# A nanobody against a bacterial YheU family protein

The surface that the nanobody covered on this bacterial YheU family protein ran from a helix near the N-terminus across neighbouring strands and loops. It combined hydrophobic side chains with charged ones and exposed backbone.

Target sequence: MDPRDRFIEVPQTMLPADTRRALLEAFVTRQGYDTTDVGEGMAGWVAELEGQLSRGKLLIVHDIGTESTEVMTLEQWQSFGRQLADDEEEGD

Starting nanobody: DVQLQESGGGLVQAGGSLRLSCAASGSSIRSYIMGWWRQAPGKEREFVARIYLDGSIVLADSVKGRFTISIDSAENTLALQMNRLKPEDTAVYYCFAFNGRSYWGQGTQVTVSS

Computed backbone of the complex, before any changes:
Amino acid sequence: MDPRDRFIEVPQTMLPADTRRALLEAFVTRQGYDTTDVGEGMAGWVAELEGQLSRGKLLIVHDIGTESTEVMTLEQWQSFGRQLADDEEEGD
Amino acid sequence: DVQLQESGGGLVQAGGSLRLSCAASGSSIRSYIMGWWRQAPGKEREFVARIYLDGSIVLADSVKGRFTISIDSAENTLALQMNRLKPEDTAVYYCFAFNGRSYWGQGTQVTVSS
Repeated sequence: MDPRDRFIEVPQTMLPADTRRALLEAFVTRQGYDTTDVGEGMAGWVAELEGQLSRGKLLIVHDIGTESTEVMTLEQWQSFGRQLADDEEEGD
Repeated sequence: DVQLQESGGGLVQAGGSLRLSCAASGSSIRSYIMGWWRQAPGKEREFVARIYLDGSIVLADSVKGRFTISIDSAENTLALQMNRLKPEDTAVYYCFAFNGRSYWGQGTQVTVSS
């Protein structure tokens, strides 16, 4: 199964800044990152993750099956590709 | 918000060609990731093609070399040119648009007879 049957890669510039921030905050919470330093906790993590989006280490994807938009690491995305490519070997 | 309506489906012989159109209203089509998915009876919906705002295109492996996706900005339409059609291409084809929210057309039937 091609992950593209289920997910669409979404450019970060396509989303309003508020929506993008909300997605990143949800990702921070889901990962269990420590945000107890209110001034730098959440804001610091969001800034780091925005950098990762710009570098392609983090992806915004839309899940066709659940009709939701979420954040996924490049490693998670490539893991889907490796599971599907038994015989067609691409190191993606 | 955008409203999508597909057209151009029908019955065609294997080896033939068909062109699907998706008319968009309410917004410019160029503000969306646009695409085509399809669903055959008893199967899950599968990806066919999409085109991004920068013009980059992704095609499913099963249609590469046979299908072409394009946008007509003057008509505000998305097109799917389908060549060398096979019975396996038989499905309902859905137009899709995404800008942070997803929008779907109602679908158009394509039937390829052997």

Residues are numbered sequentially along each chain, not by an antibody scheme. At the start, the nanobody's I33, F96 and F98 lay against a patch formed by the target's I8, V10, M14, H62 and I64, with framework residues W37, F47 and W104 alongside. All structures and binding effects described here were predicted by computer, and none was measured.

Each mutant was made from the best design so far and compared with it. Replacements always refer to the nanobody.

## 1. F98V

F98V, in CDR3, came out behind in the prediction. The phenylalanine had rested against the target's V10, M14 and H62, whereas the mutant could not be placed with confidence. A short valine probably did not reach far enough into this patch.

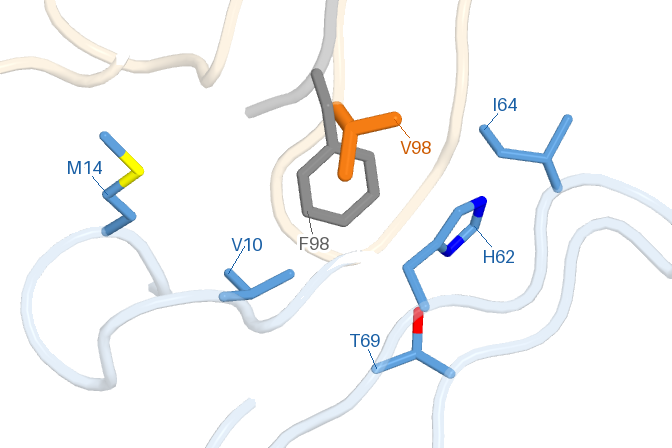
F98V is shown near the target's V10, M14 and H62, with the old side chain gray, the new one orange and target residues blue. These views use one predicted model apiece and draw its polar contacts as dashes; a bond that most other predictions lack is treated as absent in the text.

## 2. I33P

I33P, in CDR1, was predicted to impair binding severely. Isoleucine had covered the target's I8 and M14, and with proline no reliable complex emerged. Proline offers less hydrophobic reach and may also have distorted the backbone.

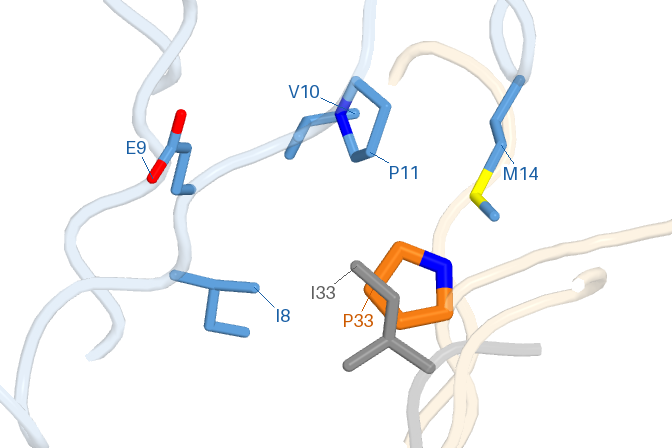
I33P is shown beside the target's I8, V10 and M14.

## 3. V58D and G100I

Predicted affinity increased with V58D in CDR2 and G100I in CDR3. Valine had only grazed the target's R4, but aspartate formed a salt bridge with it. Isoleucine reached the target's P16, where glycine had made no lasting contact.

Either gain could have outweighed the losses elsewhere, which included the hydrogen bond from the nanobody's Y52 to the target's E9 backbone. Both replacements were carried forward.

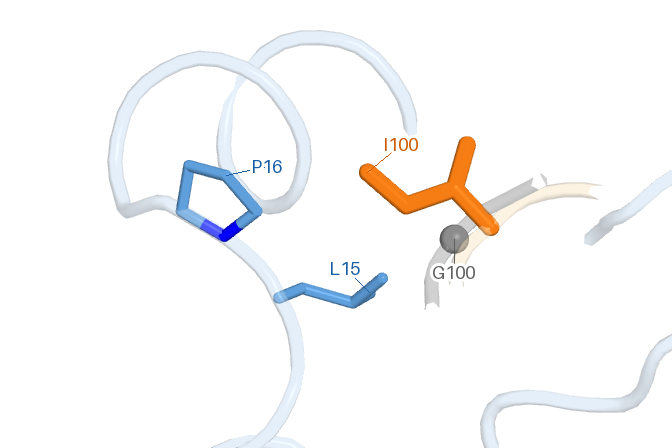
G100I is shown with the target's L15 and P16.

## 4. S56R, D58V and S102E

S56R and D58V in CDR2, with S102E in CDR3, were predicted to destabilize the complex. Arginine made a new salt bridge to the target's E9, while valine gave up the one to R4. Serine 102 had hydrogen-bonded to the target's H62 and E67. Glutamate kept the H62 bond but brought negative charge close to E67, a plausible source of repulsion.

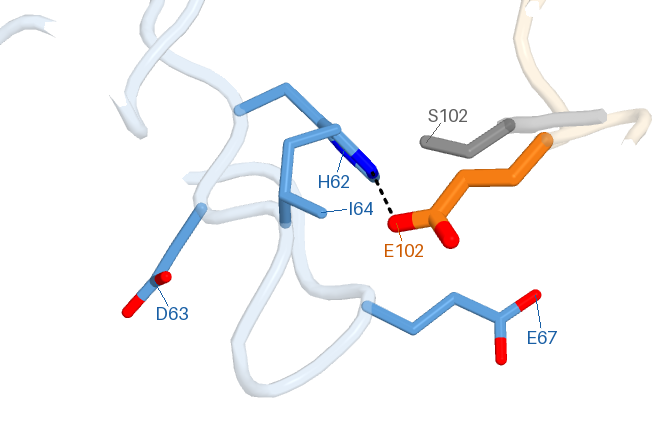
S102E is shown among the target's H62, D63, I64 and E67.

## 5. F98Y

F98Y fell far behind in the prediction and had no dependable binding position. The phenylalanine had been in contact with the target's I8, V10, M14 and H62. Tyrosine adds only a hydroxyl, which suggests that this largely nonpolar site lacked room or a partner for it.

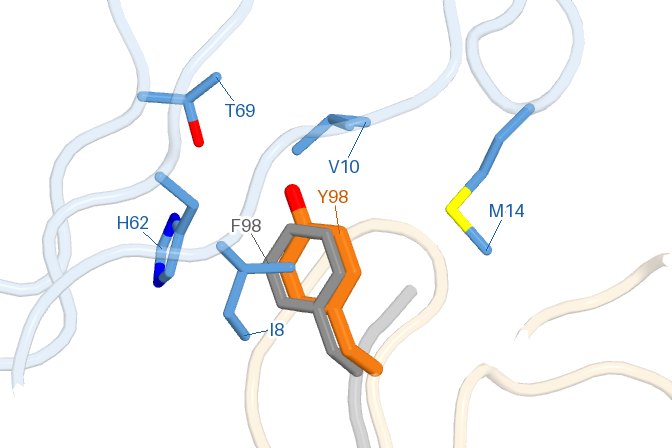
F98Y, overlaid on the earlier design's pose, is shown near the target's I8, V10, M14 and H62.

## 6. I33Q, L53R and F96G

Predicted affinity decreased sharply with I33Q, L53R and F96G, one in each CDR. The nanobody's I33 and L53 had flanked the target's M14, and F96 had covered I8 and I64. The model could not settle on a complex, perhaps because so much hydrophobic surface was lost, though no one replacement could be singled out.

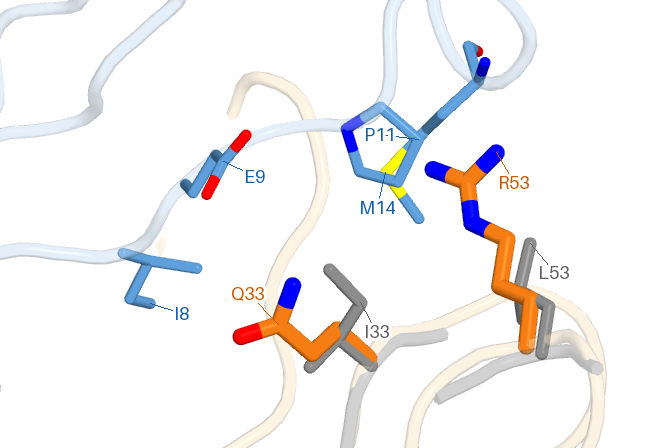
I33Q and L53R, overlaid on the earlier design's pose, are shown near the target's I8, P11 and M14.

## 7. D58V and S102E

D58V with S102E was predicted to impair binding greatly, and the placement became uncertain. The pair removed the aspartate that bridged to the target's R4 and the serine that bonded to H62 and E67. Mutant 4 differed only in also having S56R, so that arginine appeared to soften the loss, possibly through its salt bridge to the target's E9.

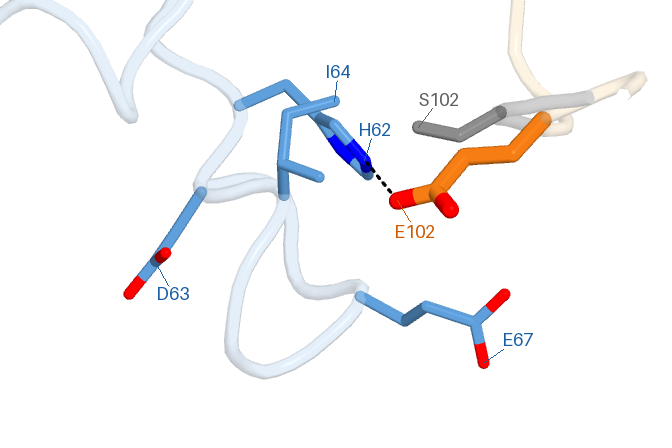
S102E is shown beside the target's H62, I64 and E67.

## 8. Y52S and N99M

Y52S in CDR2 and N99M in CDR3 came out far behind in the prediction, without a trustworthy pose. Tyrosine had only brushed the target's E9 and P11, and asparagine its M14. Such light contacts did not explain so large a loss.

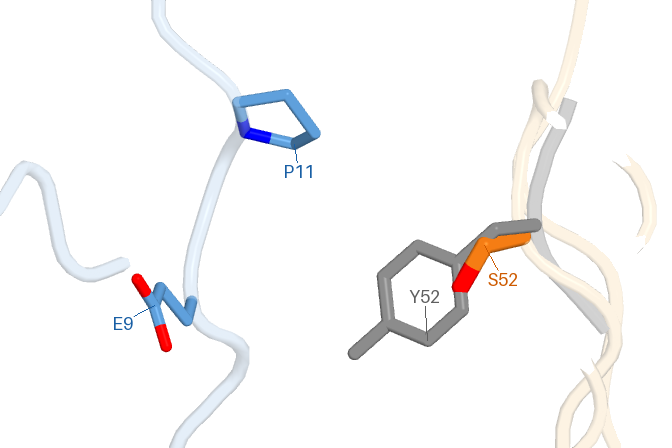
Y52S, overlaid on the earlier design's pose, is shown with the target's E9 and P11.

## 9. L59W and I100Y

With L59W in CDR2 and I100Y in CDR3, predicted affinity decreased. Tyrosine spread beyond the target's P16 to L15 and T19. However, position 59 lost its backbone hydrogen bond to the target's R4, and the nanobody's W37 and F47 lost their hydrogen bonds to D5. The wider contact at one end may not have repaid the loosening at the other.

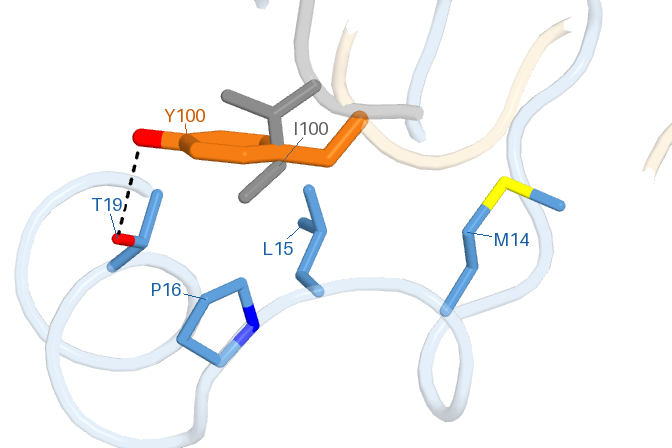
I100Y is shown against the target's L15, P16 and T19.

## 10. S31A and F96P

S31A in CDR1 with F96P in CDR3 was predicted to destabilize the complex greatly, leaving no credible arrangement. Serine had scarcely met the target's M14, whereas phenylalanine had covered I8 and I64. Loss of the aromatic ring was a likely cause, although the two changes were not separated.

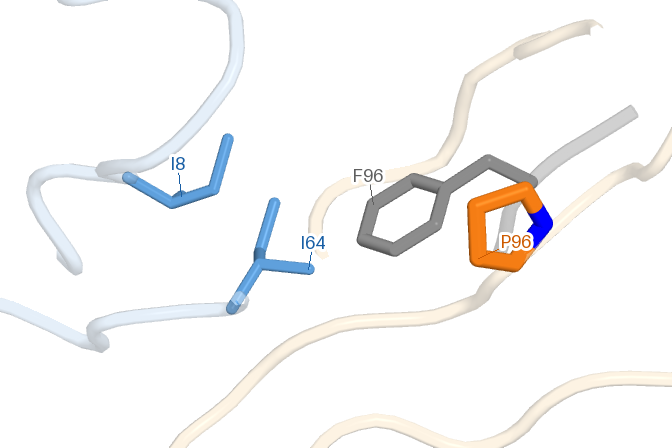
F96P is shown near the target's I8 and I64.

## 11. S102H

Predicted affinity dropped steeply with S102H, and the mutant could not be reliably positioned. Serine had hydrogen-bonded to the target's H62 and E67. Histidine can form such bonds too, but its ring may have been too bulky for a site suited to a small hydroxyl.

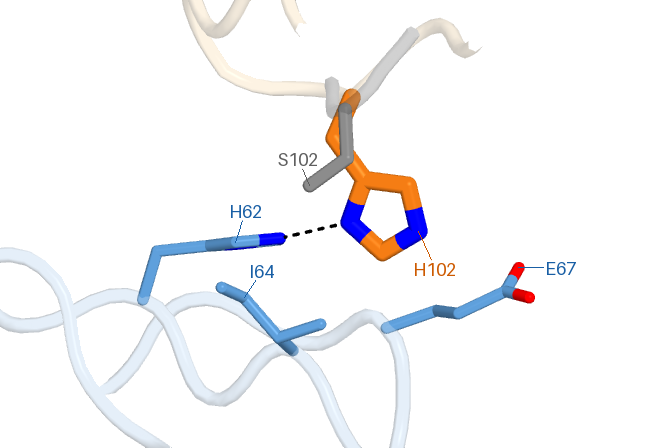
S102H is shown among the target's H62, I64 and E67.

## 12. S31Y

S31Y was predicted to impair binding heavily and gave no convincing complex. The serine had made only marginal contact with the target's M14, so the contacts left this result unexplained.

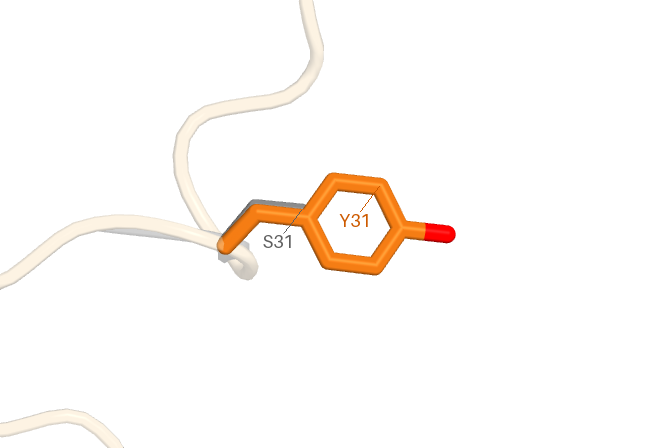
S31Y is overlaid on the earlier design's pose, with no target residue close enough to be drawn.

## 13. F96S

F96S came out far behind in the prediction, with its placement unresolved. Unlike the earlier glycine and proline, serine was tried here alone. A small polar side chain presumably could not replace the ring that had shielded the target's I8 and I64.

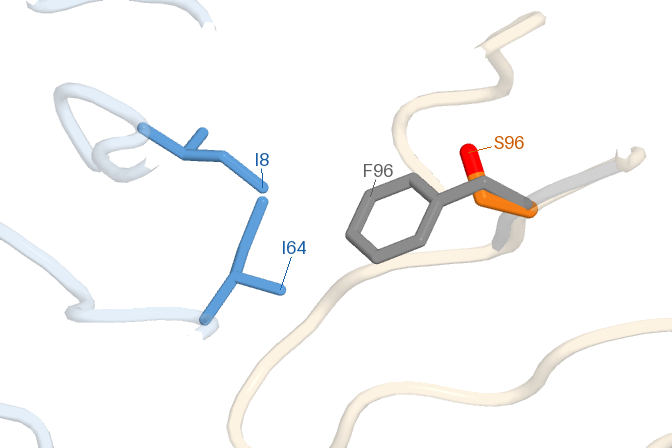
F96S, overlaid on the earlier design's pose, is shown with the target's I8 and I64.

## 14. L53P

L53P, in CDR2, was predicted to stabilize the complex. Like leucine, proline lay against the target's M14. The nanobody's Y52 regained its hydrogen bond to the target's E9 backbone, while F98 lost touch with M14. Proline may have held the loop in a favorable shape while keeping a nonpolar contact, and it was carried forward.

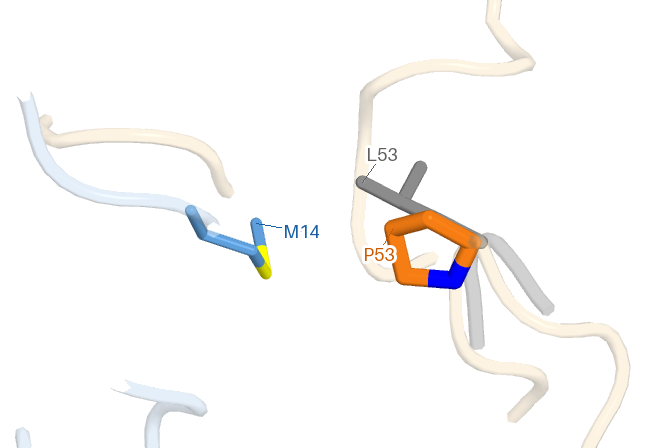
L53P is shown beside the target's M14.

## 15. I33S

With I33S, predicted affinity decreased greatly and no pose could be trusted. Isoleucine had still been resting on the target's M14. Together with the proline result, this suggested that the position needed a hydrophobic side chain of some length.

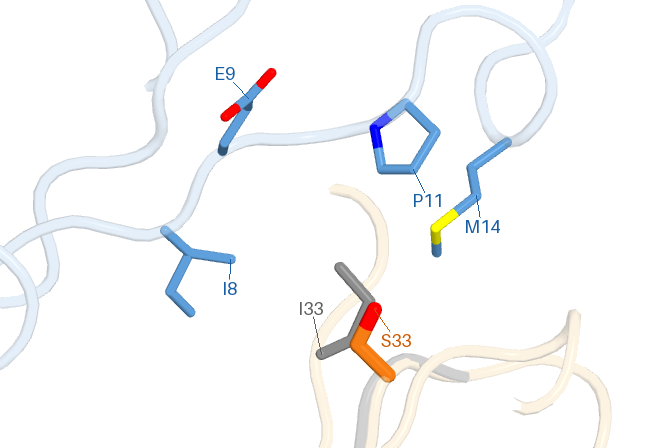
I33S, overlaid on the earlier design's pose, is shown near the target's I8, P11 and M14.

## 16. D58V, F96W and F98L

D58V, F96W and F98L together were predicted to improve binding. Tryptophan covered the target's I8 and I64 with a larger ring, and leucine kept phenylalanine's contacts with I8, V10 and H62. Being longer than valine and lacking tyrosine's hydroxyl, leucine may have suited this site better than either.

Valine 58 gave up the salt bridge to the target's R4, which was therefore dispensable here. The nanobody's W37 and F47 lost their hydrogen bonds to the target's D5, while W37 and E44 gained contact with M1. All three replacements were kept, their separate contributions unknown.

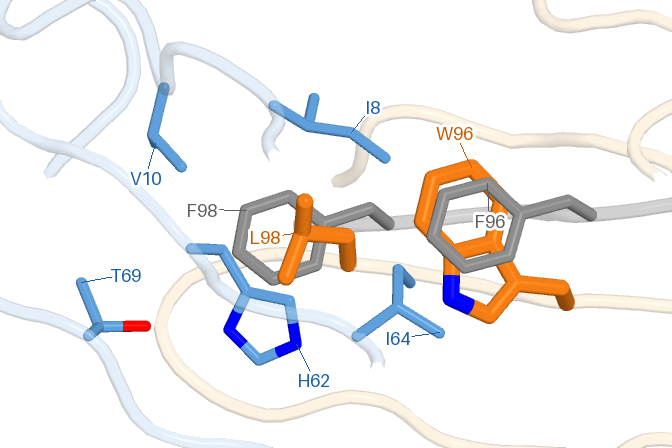
F96W and F98L are shown against the target's I8, V10, H62 and I64.

## 17. N99Y, I100V and S102D

N99Y, I100V and S102D, all in CDR3, came out far behind in the prediction. Tyrosine reached the target's L15 and P16, where asparagine had made only faint contacts nearby. Isoleucine 100 had by now settled against the target's L15, T19 and T69. Valine lost that packing, though it kept the backbone hydrogen bond to T69 and added one to H62.

Aspartate, like serine, bonded to the target's H62, but the nanobody's W104 lost hold of I64 and E67. Lost packing and added negative charge near the target's E67 may both have contributed.

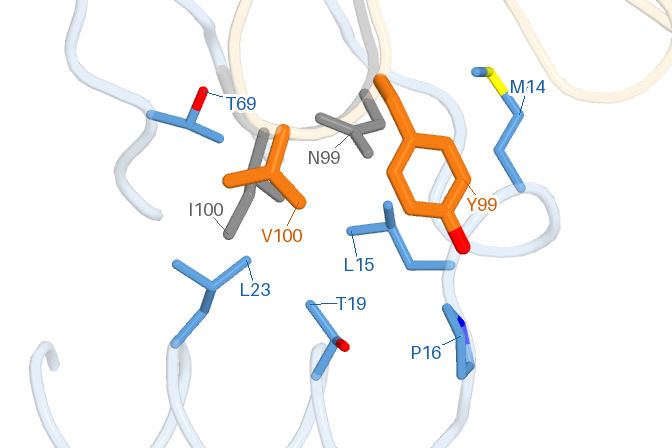
N99Y and I100V are shown near the target's L15, P16, T19 and T69.

## What the predictions favor

Mutant 16 was the best design overall. It carried L53P, F96W, F98L and G100I, with position 58 back at valine. It came out far ahead of the starting nanobody in the prediction, and its interface was modelled with confidence.

Final nanobody: DVQLQESGGGLVQAGGSLRLSCAASGSSIRSYIMGWWRQAPGKEREFVARIYPDGSIVLADSVKGRFTISIDSAENTLALQMNRLKPEDTAVYYCWALNIRSYWGQGTQVTVSS

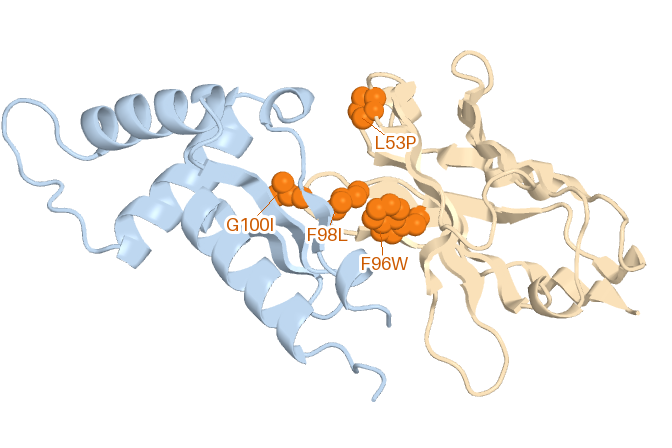
The whole final complex is shown with the target pale blue, the nanobody pale orange and side chains that differ from the start as orange spheres.

The predictions favored a hydrophobic centre: a large aromatic at nanobody position 96 over the target's I8 and I64, and leucine or phenylalanine at 98 against I8, V10 and H62. The nanobody's I33 and P53 covered the target's M14, and I100 met L15, T19 and T69. A small serine at 102 suited the target's H62, while framework residues W37, E44, F47 and W104 completed the contact around M1, D5, I64 and E67.

The predictions argued against small or polar residues at 33 and 96, valine or tyrosine at 98, tyrosine at 31 and histidine at 102. Acidic residues at 102, tried only in combinations, also appeared best avoided. Overall, they favored well-fitted nonpolar side chains over added salt bridges.